# Mutating a nanobody against a transposase helix-turn-helix domain

The binder covered a mostly helical surface of its target, a bacterial transposase putative helix-turn-helix domain-containing protein, where aromatic and aliphatic side chains lay beside charged ones and an adjoining loop. All structures and effects on binding were computational judgments from a modelled interface, not measurements.

Target sequence: MTKIRKAYRFQLKTNEEIESRLVRICGSARFVWNKCLAMNLDRLEKKQPIIWYNELAFWLTLWKRSVEYGFLKECPSQVLQQKLMDLDRAFRDGFDRNQPL

Starting nanobody: DVQLVESGGGLVQPGGSLRLSCAYSGSTSGIALVDWYRQAPGKERELVAGIIWVGPGYADSTNYADSVKGRFTISRDSAKNTVYLQMNSLKPEDTAVYYCNAFSRLNGIETDYWGQGTQVTVSS

Predicted complex (target, then binder):
Amino acid sequence: MTKIRKAYRFQLKTNEEIESRLVRICGSARFVWNKCLAMNLDRLEKKQPIIWYNELAFWLTLWKRSVEYGFLKECPSQVLQQKLMDLDRAFRDGFDRNQPL
Amino acid sequence: DVQLVESGGGLVQPGGSLRLSCAYSGSTSGIALVDWYRQAPGKERELVAGIIWVGPGYADSTNYADSVKGRFTISRDSAKNTVYLQMNSLKPEDTAVYYCNAFSRLNGIETDYWGQGTQVTVSS
């Protein structure tokens, strides 16, 4: 019985670690999306040019180097970069459809 | 290339203050971020504070490690091409070599530049 309970606890711990990492990755992706969206919405309100993917990617590089947002280094770069590409596409699509924004 | 020169280190009593300076020169137009790191003997180098140059519509952004928040202040004076680290309420745990790092992007190339470091010793 002790061996069986020990093995079950080990398996459960492993699954919790995997799930925790996935939650942090999803949270980091959402954070990057929301932060970049807020930057571009603020620029639209102030009639300033939109920040597009290349500059957003540079901002992501700067955030990863900061103490405050350094947690972003723990997320796969491709995940965060894909979020920036998705945001860029969303803004381009919005402009093409006569900017309901 | 960018050259960085740290100064202002020294020996100080617990509770004292020091102001470190990082003077940058050379091809500085690409600098986007200046950080202060520190490394105590036998320990890993750690990020202490950073200041990000921001584009139009944003103020400079500062950030701090929890261990120094409220005691250290990073600032810059663009007219003097210098970043400062004001260190107040110093503790023996703050004893380290302090390094300035500039992160630059110029012509699509991202480069880190490092100073030689300045020693800070907090001891009675």
């Amino acid at each position: 019985m002790t061996k069986i309970r020990k093995a079950y606890r080990f398996q459960l711990k492993t699954n919790e670690e995997i799930e925790s990492r996935l939650v942090r990755i999803c949270g980091s992706a959402r954070f990057v999306w929301n932060k970049c969206l807020a930057m571009n919405l603020d620029r639209l309100e102030k009639k300033q040019p939109i920040i597009w993917y290349n500059e957003l990617a540079f901002w992501l590089t700067l955030w990863k180097r900061s103490v405050e947002y350094g947690f972003l280094k723990e997320c796969p770069s491709q995940v965060l970069q894909q979020k920036l590409m998705d945001l860029d596409r969303a803004f381009r699509d919005g402009f093409d459809r006569n900017q309901p924004l | 290339d960018v050259q960085l020169v740290e100064s202002g280190g020294g020996l100080v009593q617990p509770g004292g203050s020091l102001r470190l300076s990082c003077a940058y020169s050379g091809s500085t137009s690409g600098i986007a971020l200046v950080d202060w790191y520190r490394q105590a003997p036998g320990k890993e180098r750690e990020l202490v504070a950073g200041i990000i140059w921001v584009g139009p519509g944003y103020a400079d952004s500062t950030n701090y490690a929890d261990s120094v928040k409220g005691r250290f202040t990073i600032s810059r004076d663009s007219a003097k091409n210098t970043v400062y680290l004001q260190m107040n309420s110093l503790k023996p745990e703050d004893t380290a070599v302090y390094y300035c790092n500039a992160f630059s992007r110029l012509n699509g190339i991202e480069t880190d530049y490092w100073g030689q470091g300045t020693q800070v010793t907090v001891s009675s």

Residues were numbered sequentially along each chain, not by an antibody scheme. In the starting model, the binder's CDR3 loop met target F58, T61, L62 and R65, with CDR1 alongside. CDR2 reached target M39, W59 and L62, and the framework rested against target S66 and V67.

1. P56→D/N101→Y/F103→W/E110→Y was evaluated for its effect on binding, and the prediction was unfavorable. Binder N101 had hydrogen-bonded to target R65, and F103 had nestled among target F58, T61, L62 and R65, whereas P56 and E110 made only glancing contact. The mutant could not be placed reliably. Larger rings may have crowded the site, but no single mutation could be blamed.

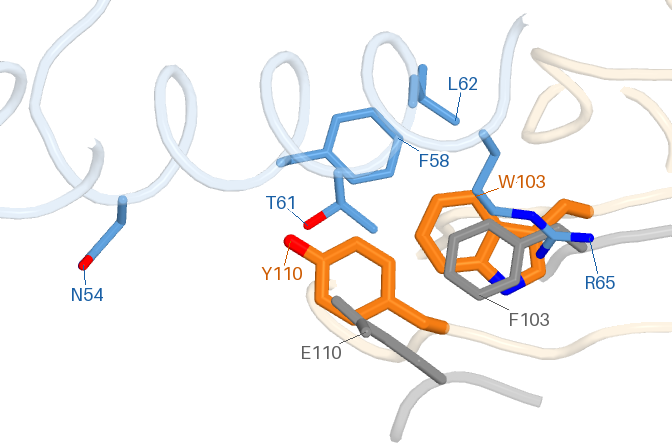
F103→W/E110→Y beside target N54, F58, T61, L62 and R65, with old side chains gray, new ones orange and target residues blue. The close-ups each come from a single predicted structure, whose polar contacts are dashed; the description keeps to bonds found in a majority of the models.

2. D35→L/R105→P was predicted to be an affinity-reducing change. Binder D35 had grazed target R65, and R105 had leaned on target F58. No dependable pose emerged. Leucine removed a negative charge near an arginine, and proline may have distorted the CDR3 backbone.

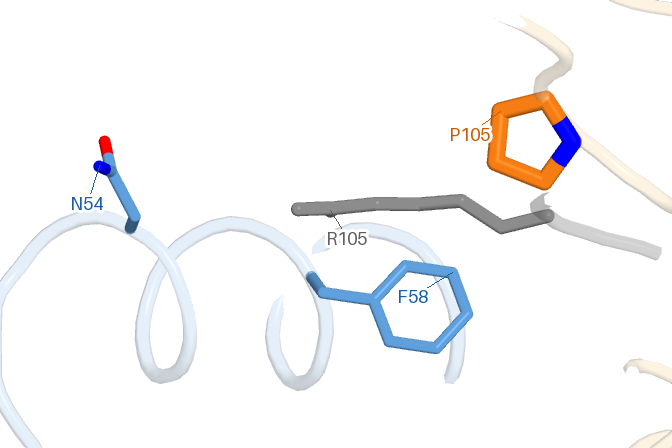
R105→P, laid onto the earlier pose, with target N54 and F58.

3. F103→Y/R105→L was set against the running best, still the starting design, and its computed binding was inferior. Both original side chains had touched target F58, and the mutant's placement was uncertain. A hydroxyl in the largely nonpolar site of binder F103 could have been costly, as could the shorter, uncharged side chain at 105.

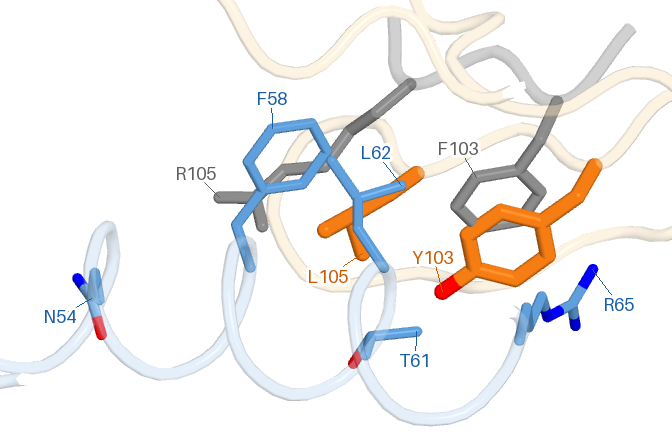
F103→Y/R105→L with target N54, F58, T61, L62 and R65.

4. For V54→G/G57→F, modelled affinity was higher than that of the running best. Binder position 54 gave up its contact with target W59, while position 57, which had only skimmed target K46 and Q48, now laid a ring against target M39 and D42. The added packing may have helped, or glycine at 54 may have let CDR2 settle differently. Both mutations were carried forward.

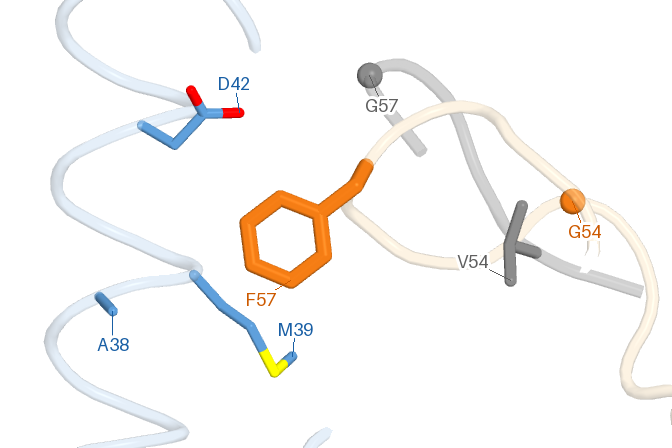
V54→G/G57→F with target A38, M39 and D42, the old binder laid onto the new pose.

5. When Y58→R/D112→A was evaluated for binding, the computed call was strongly unfavorable. In the running best, binder Y58 lay against target Q48 and hydrogen-bonded to it, while D112 formed a salt bridge with target R65. The mutant had no trustworthy pose. Alanine could not keep that bridge, and the new arginine may have been repelled by target R43.

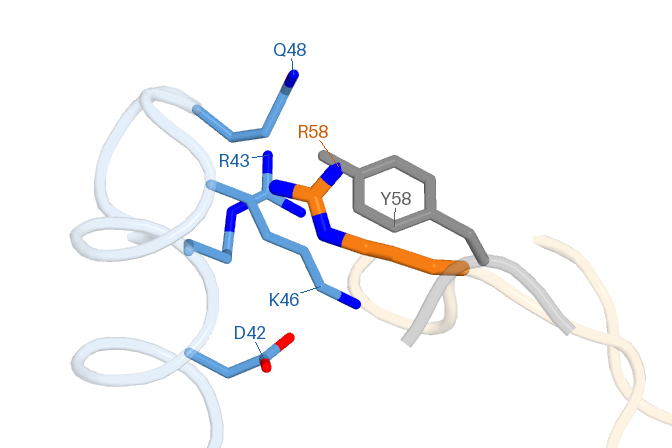
Y58→R, laid onto the earlier pose, with target D42, R43, K46 and Q48.

6. F57→N was predicted to be an affinity-enhancing change. Binder residue 57 left target M39 and D42 and settled against target Q48. A small amide plausibly suited that polar neighbor, although the contacts alone did not explain why it outdid the ring. This mutant became the running best.

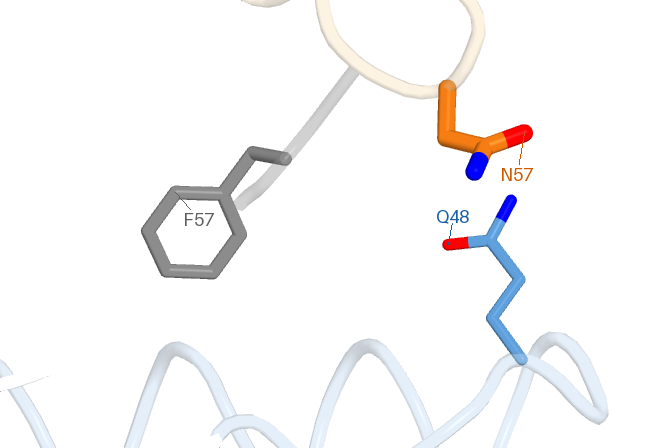
F57→N with target Q48, the old binder laid onto the new pose.

7. Set against the running best, F103→V/E110→I was far inferior in predicted binding. Binder F103 had spanned target F58, T61, L62 and R65, and E110 by now also rested on target F58. The model could not settle on a complex. Valine was probably too short to replace the ring, though the mutation at 110 may have contributed.

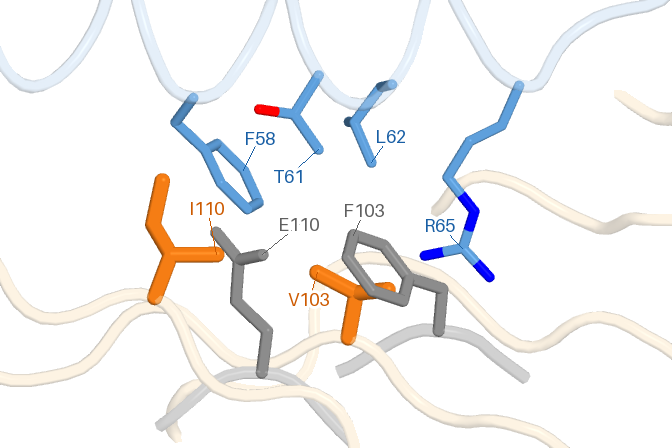
F103→V/E110→I with target F58, T61, L62 and R65.

8. The computed affinity of G55→F/P56→I/N57→G/R105→Y was lower than that of the running best. Binder N57 had touched target Q48, and R105, besides lying on target F58, had by this stage formed a salt bridge with target E55. The mutant adopted a different pose, with F55 against target S20 and R24, and Y105 against target L22, V23 and C26. Binder I56 and G57 made no lasting contact. The new aromatic packing apparently did not repay the loss of the old arrangement.

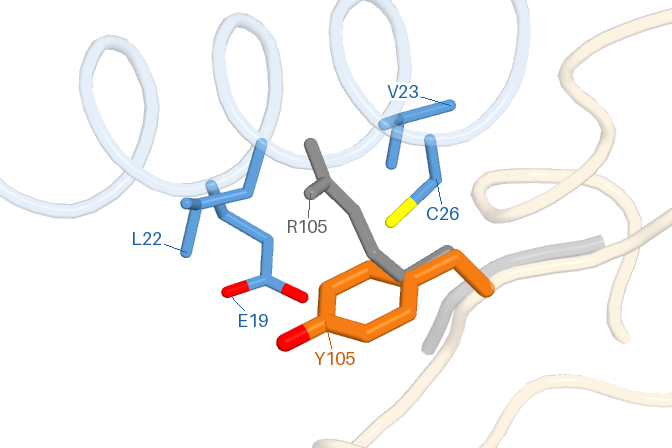
R105→Y with target E19, L22, V23 and C26, the old binder laid onto the new pose.

9. N57→Y/R105→I was assessed for its effect on binding, and the prediction was strongly unfavorable. Binder residue 57 moved from target Q48 to M39, and I105 kept contact with target F58 but lost the bridge to E55. Elsewhere, binder F103 lost touch with target F58, while P56 gained packing against target M39 and W59 and a backbone hydrogen bond to target R43. The losses in CDR3 seemed to outweigh the gains in CDR2.

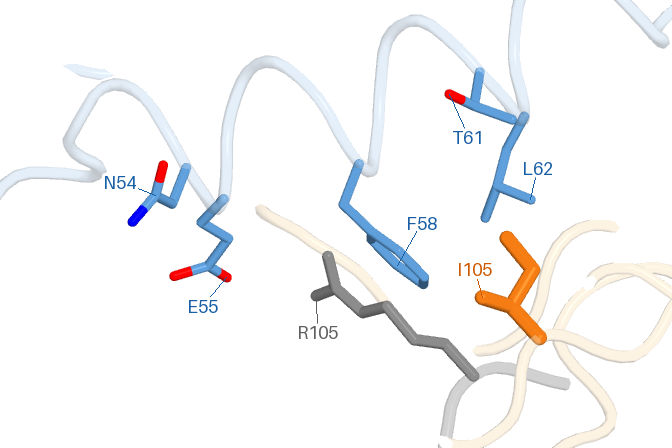
R105→I with target N54, E55, F58, T61 and L62.

10. F103→Y/R105→K was modelled as a sharply affinity-reducing change. Binder Y103 retained target T61, L62 and R65 but no longer met F58. Binder K105 still touched target F58, yet formed no salt bridge with E55. Positive charge alone may therefore have been a poor substitute for arginine's reach and broad guanidinium group, although the two mutations were not separated.

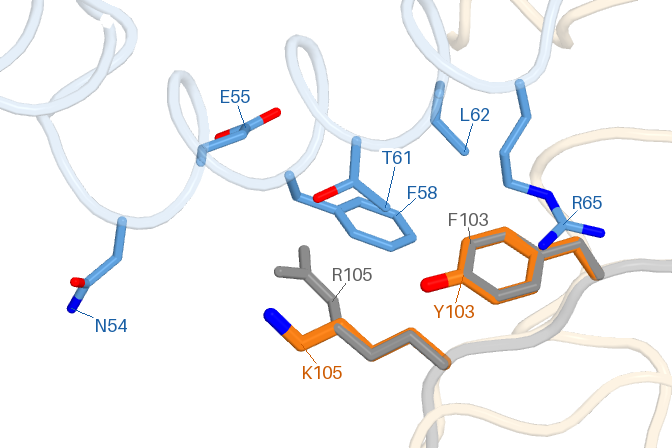
F103→Y/R105→K with target N54, E55, F58, T61, L62 and R65.

11. F103→M was compared with the running best, and its computed binding was far inferior. No reliable pose remained, and here the loss could be assigned to one position. Methionine is hydrophobic but flexible, so the site formed by target F58, T61, L62 and R65 appeared to favor the particular size and flat shape of a phenyl ring.

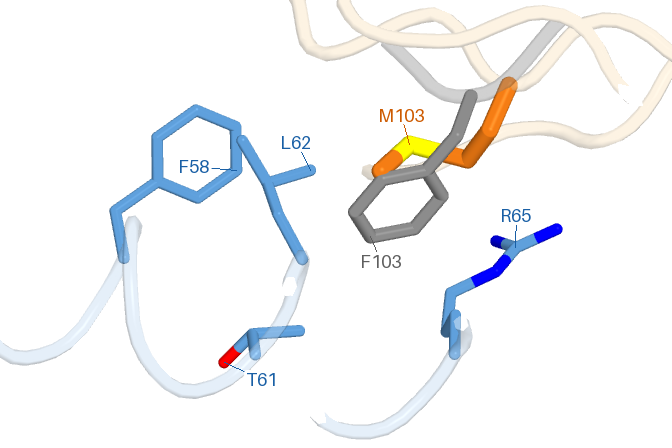
F103→M with target F58, T61, L62 and R65.

12. For F103→W/R105→W, predicted affinity was much lower than that of the running best. The mutations replaced both the binder's central phenyl ring and its bridge to target E55, and the complex could not be modelled with confidence. Two indoles were perhaps too bulky to fit around target F58.

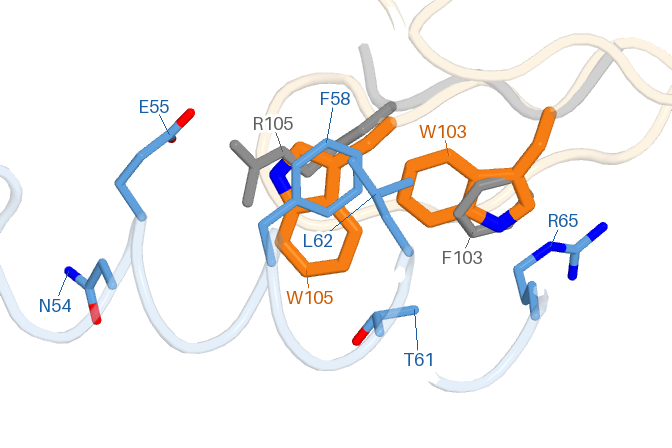
F103→W/R105→W, laid onto the earlier pose, with target N54, E55, F58, T61, L62 and R65.

13. Y58→S/D112→R was evaluated for binding, and the computed call was strongly unfavorable. Binder Y58 had by now come to rest on target R43, and D112 still paired with target R65. The mutant's position was unresolved. Serine probably fell short of target R43, while the charge reversal at 112 would have turned attraction into repulsion.

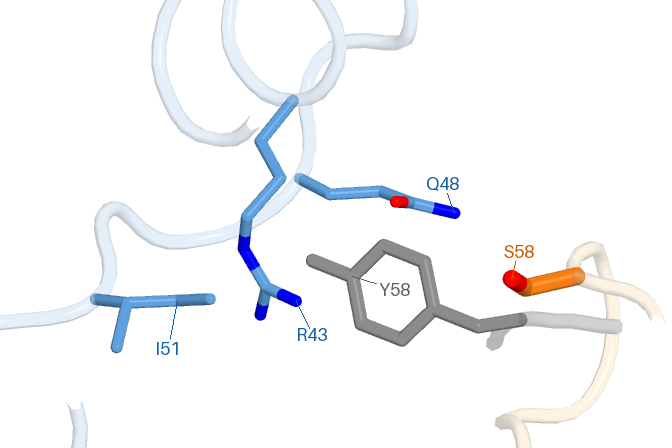
Y58→S, laid onto the earlier pose, with target R43, Q48 and I51.

14. Y58→Q was predicted to be a roughly affinity-neutral change. The binder's tyrosine had pressed against target R43, whereas glutamine only brushed target R43 and W59. The ring therefore seemed to contribute little in this setting. The running best stayed as it was.

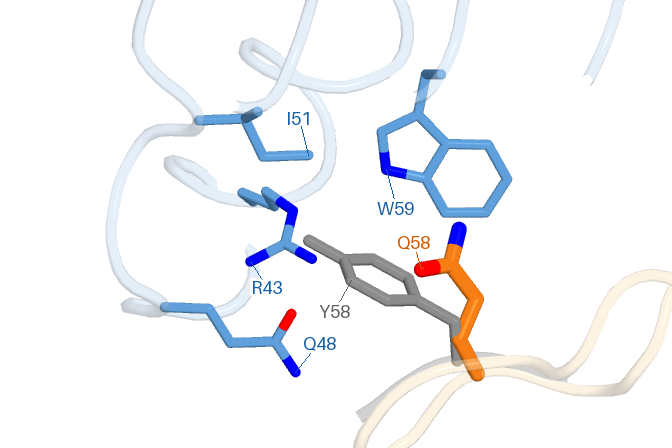
Y58→Q with target R43, Q48, I51 and W59.

15. W53→F/P56→E/N57→F/Y58→E was set against the running best, and its modelled binding was far superior. Binder E58 formed a salt bridge with target R43 and lay against target M39, R43 and W59. Binder residue 57 extended its contact from target Q48 to include R43 and P49. Binder position 53 still only grazed target W59, and 56 still had no stable partner. Charge pairing and packing around target R43 offered the likeliest explanation, though no mutation was isolated. Since asparagine had earlier beaten phenylalanine at 57, the ring's value probably depended on its neighbors. All four mutations were carried forward.

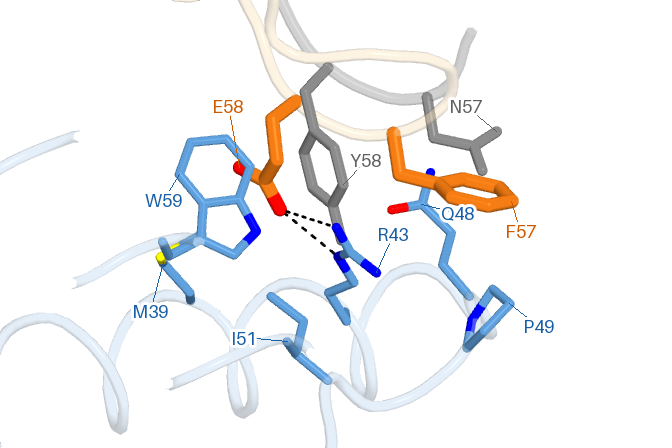
N57→F/Y58→E with target M39, R43, Q48, P49, I51 and W59.

16. The expected affinity of F53→Y/F57→L was lower than that of the running best. Binder residue 53 remained in marginal contact with target W59. Binder L57 kept target R43 and Q48 but lost P49, and binder E58 lost its packing against target R43. The phenyl ring may have both covered more of the target loop and supported the neighboring glutamate.

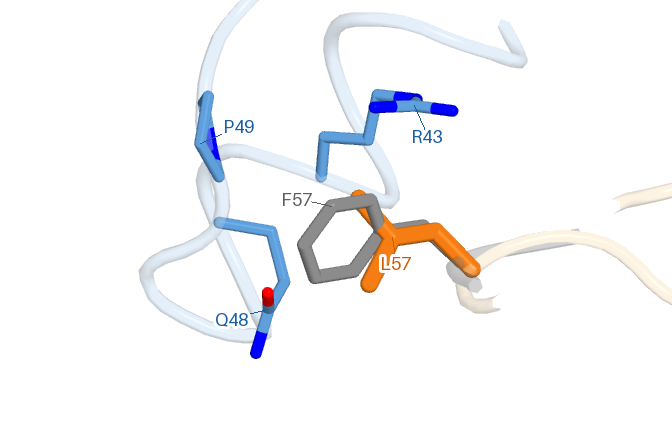
F57→L with target R43, Q48 and P49.

The best design overall was mutant 15, predicted to bind far better than the starting nanobody. It differed from the start by W53→F/V54→G/P56→E/G57→F/Y58→E, all in CDR2.

Final nanobody: DVQLVESGGGLVQPGGSLRLSCAYSGSTSGIALVDWYRQAPGKERELVAGIIFGGEFEADSTNYADSVKGRFTISRDSAKNTVYLQMNSLKPEDTAVYYCNAFSRLNGIETDYWGQGTQVTVSS

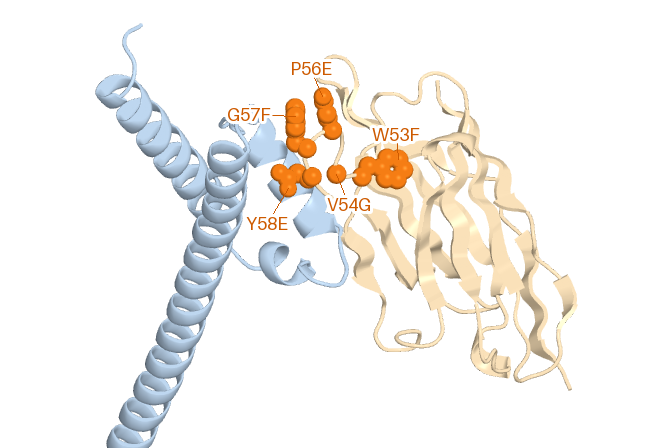
The whole final complex, with the target pale blue, the binder pale orange and side chains that differ from the start as orange spheres.

For this target, the predictions favored a binder with phenylalanine at 103, seated among target F58, T61, L62 and R65. They also favored keeping the charges on either side, with arginine at 105 for target E55 and aspartate at 112 for target R65, although these were only mutated in combination with other positions. In CDR2, the preferred arrangement paired glutamate at 58 with target R43 and laid phenylalanine at 57 across target R43, Q48 and P49. Nonpolar binder residues A32, L33, L47 and I52, packing from E110, and hydrogen bonds from N63 and N101 completed the modelled interface, though their separate contributions were untested. The predictions argued against changing the ring at 103, giving up the CDR3 salt bridges, or adding hydrophobic bulk to CDR3 in place of its polar side chains.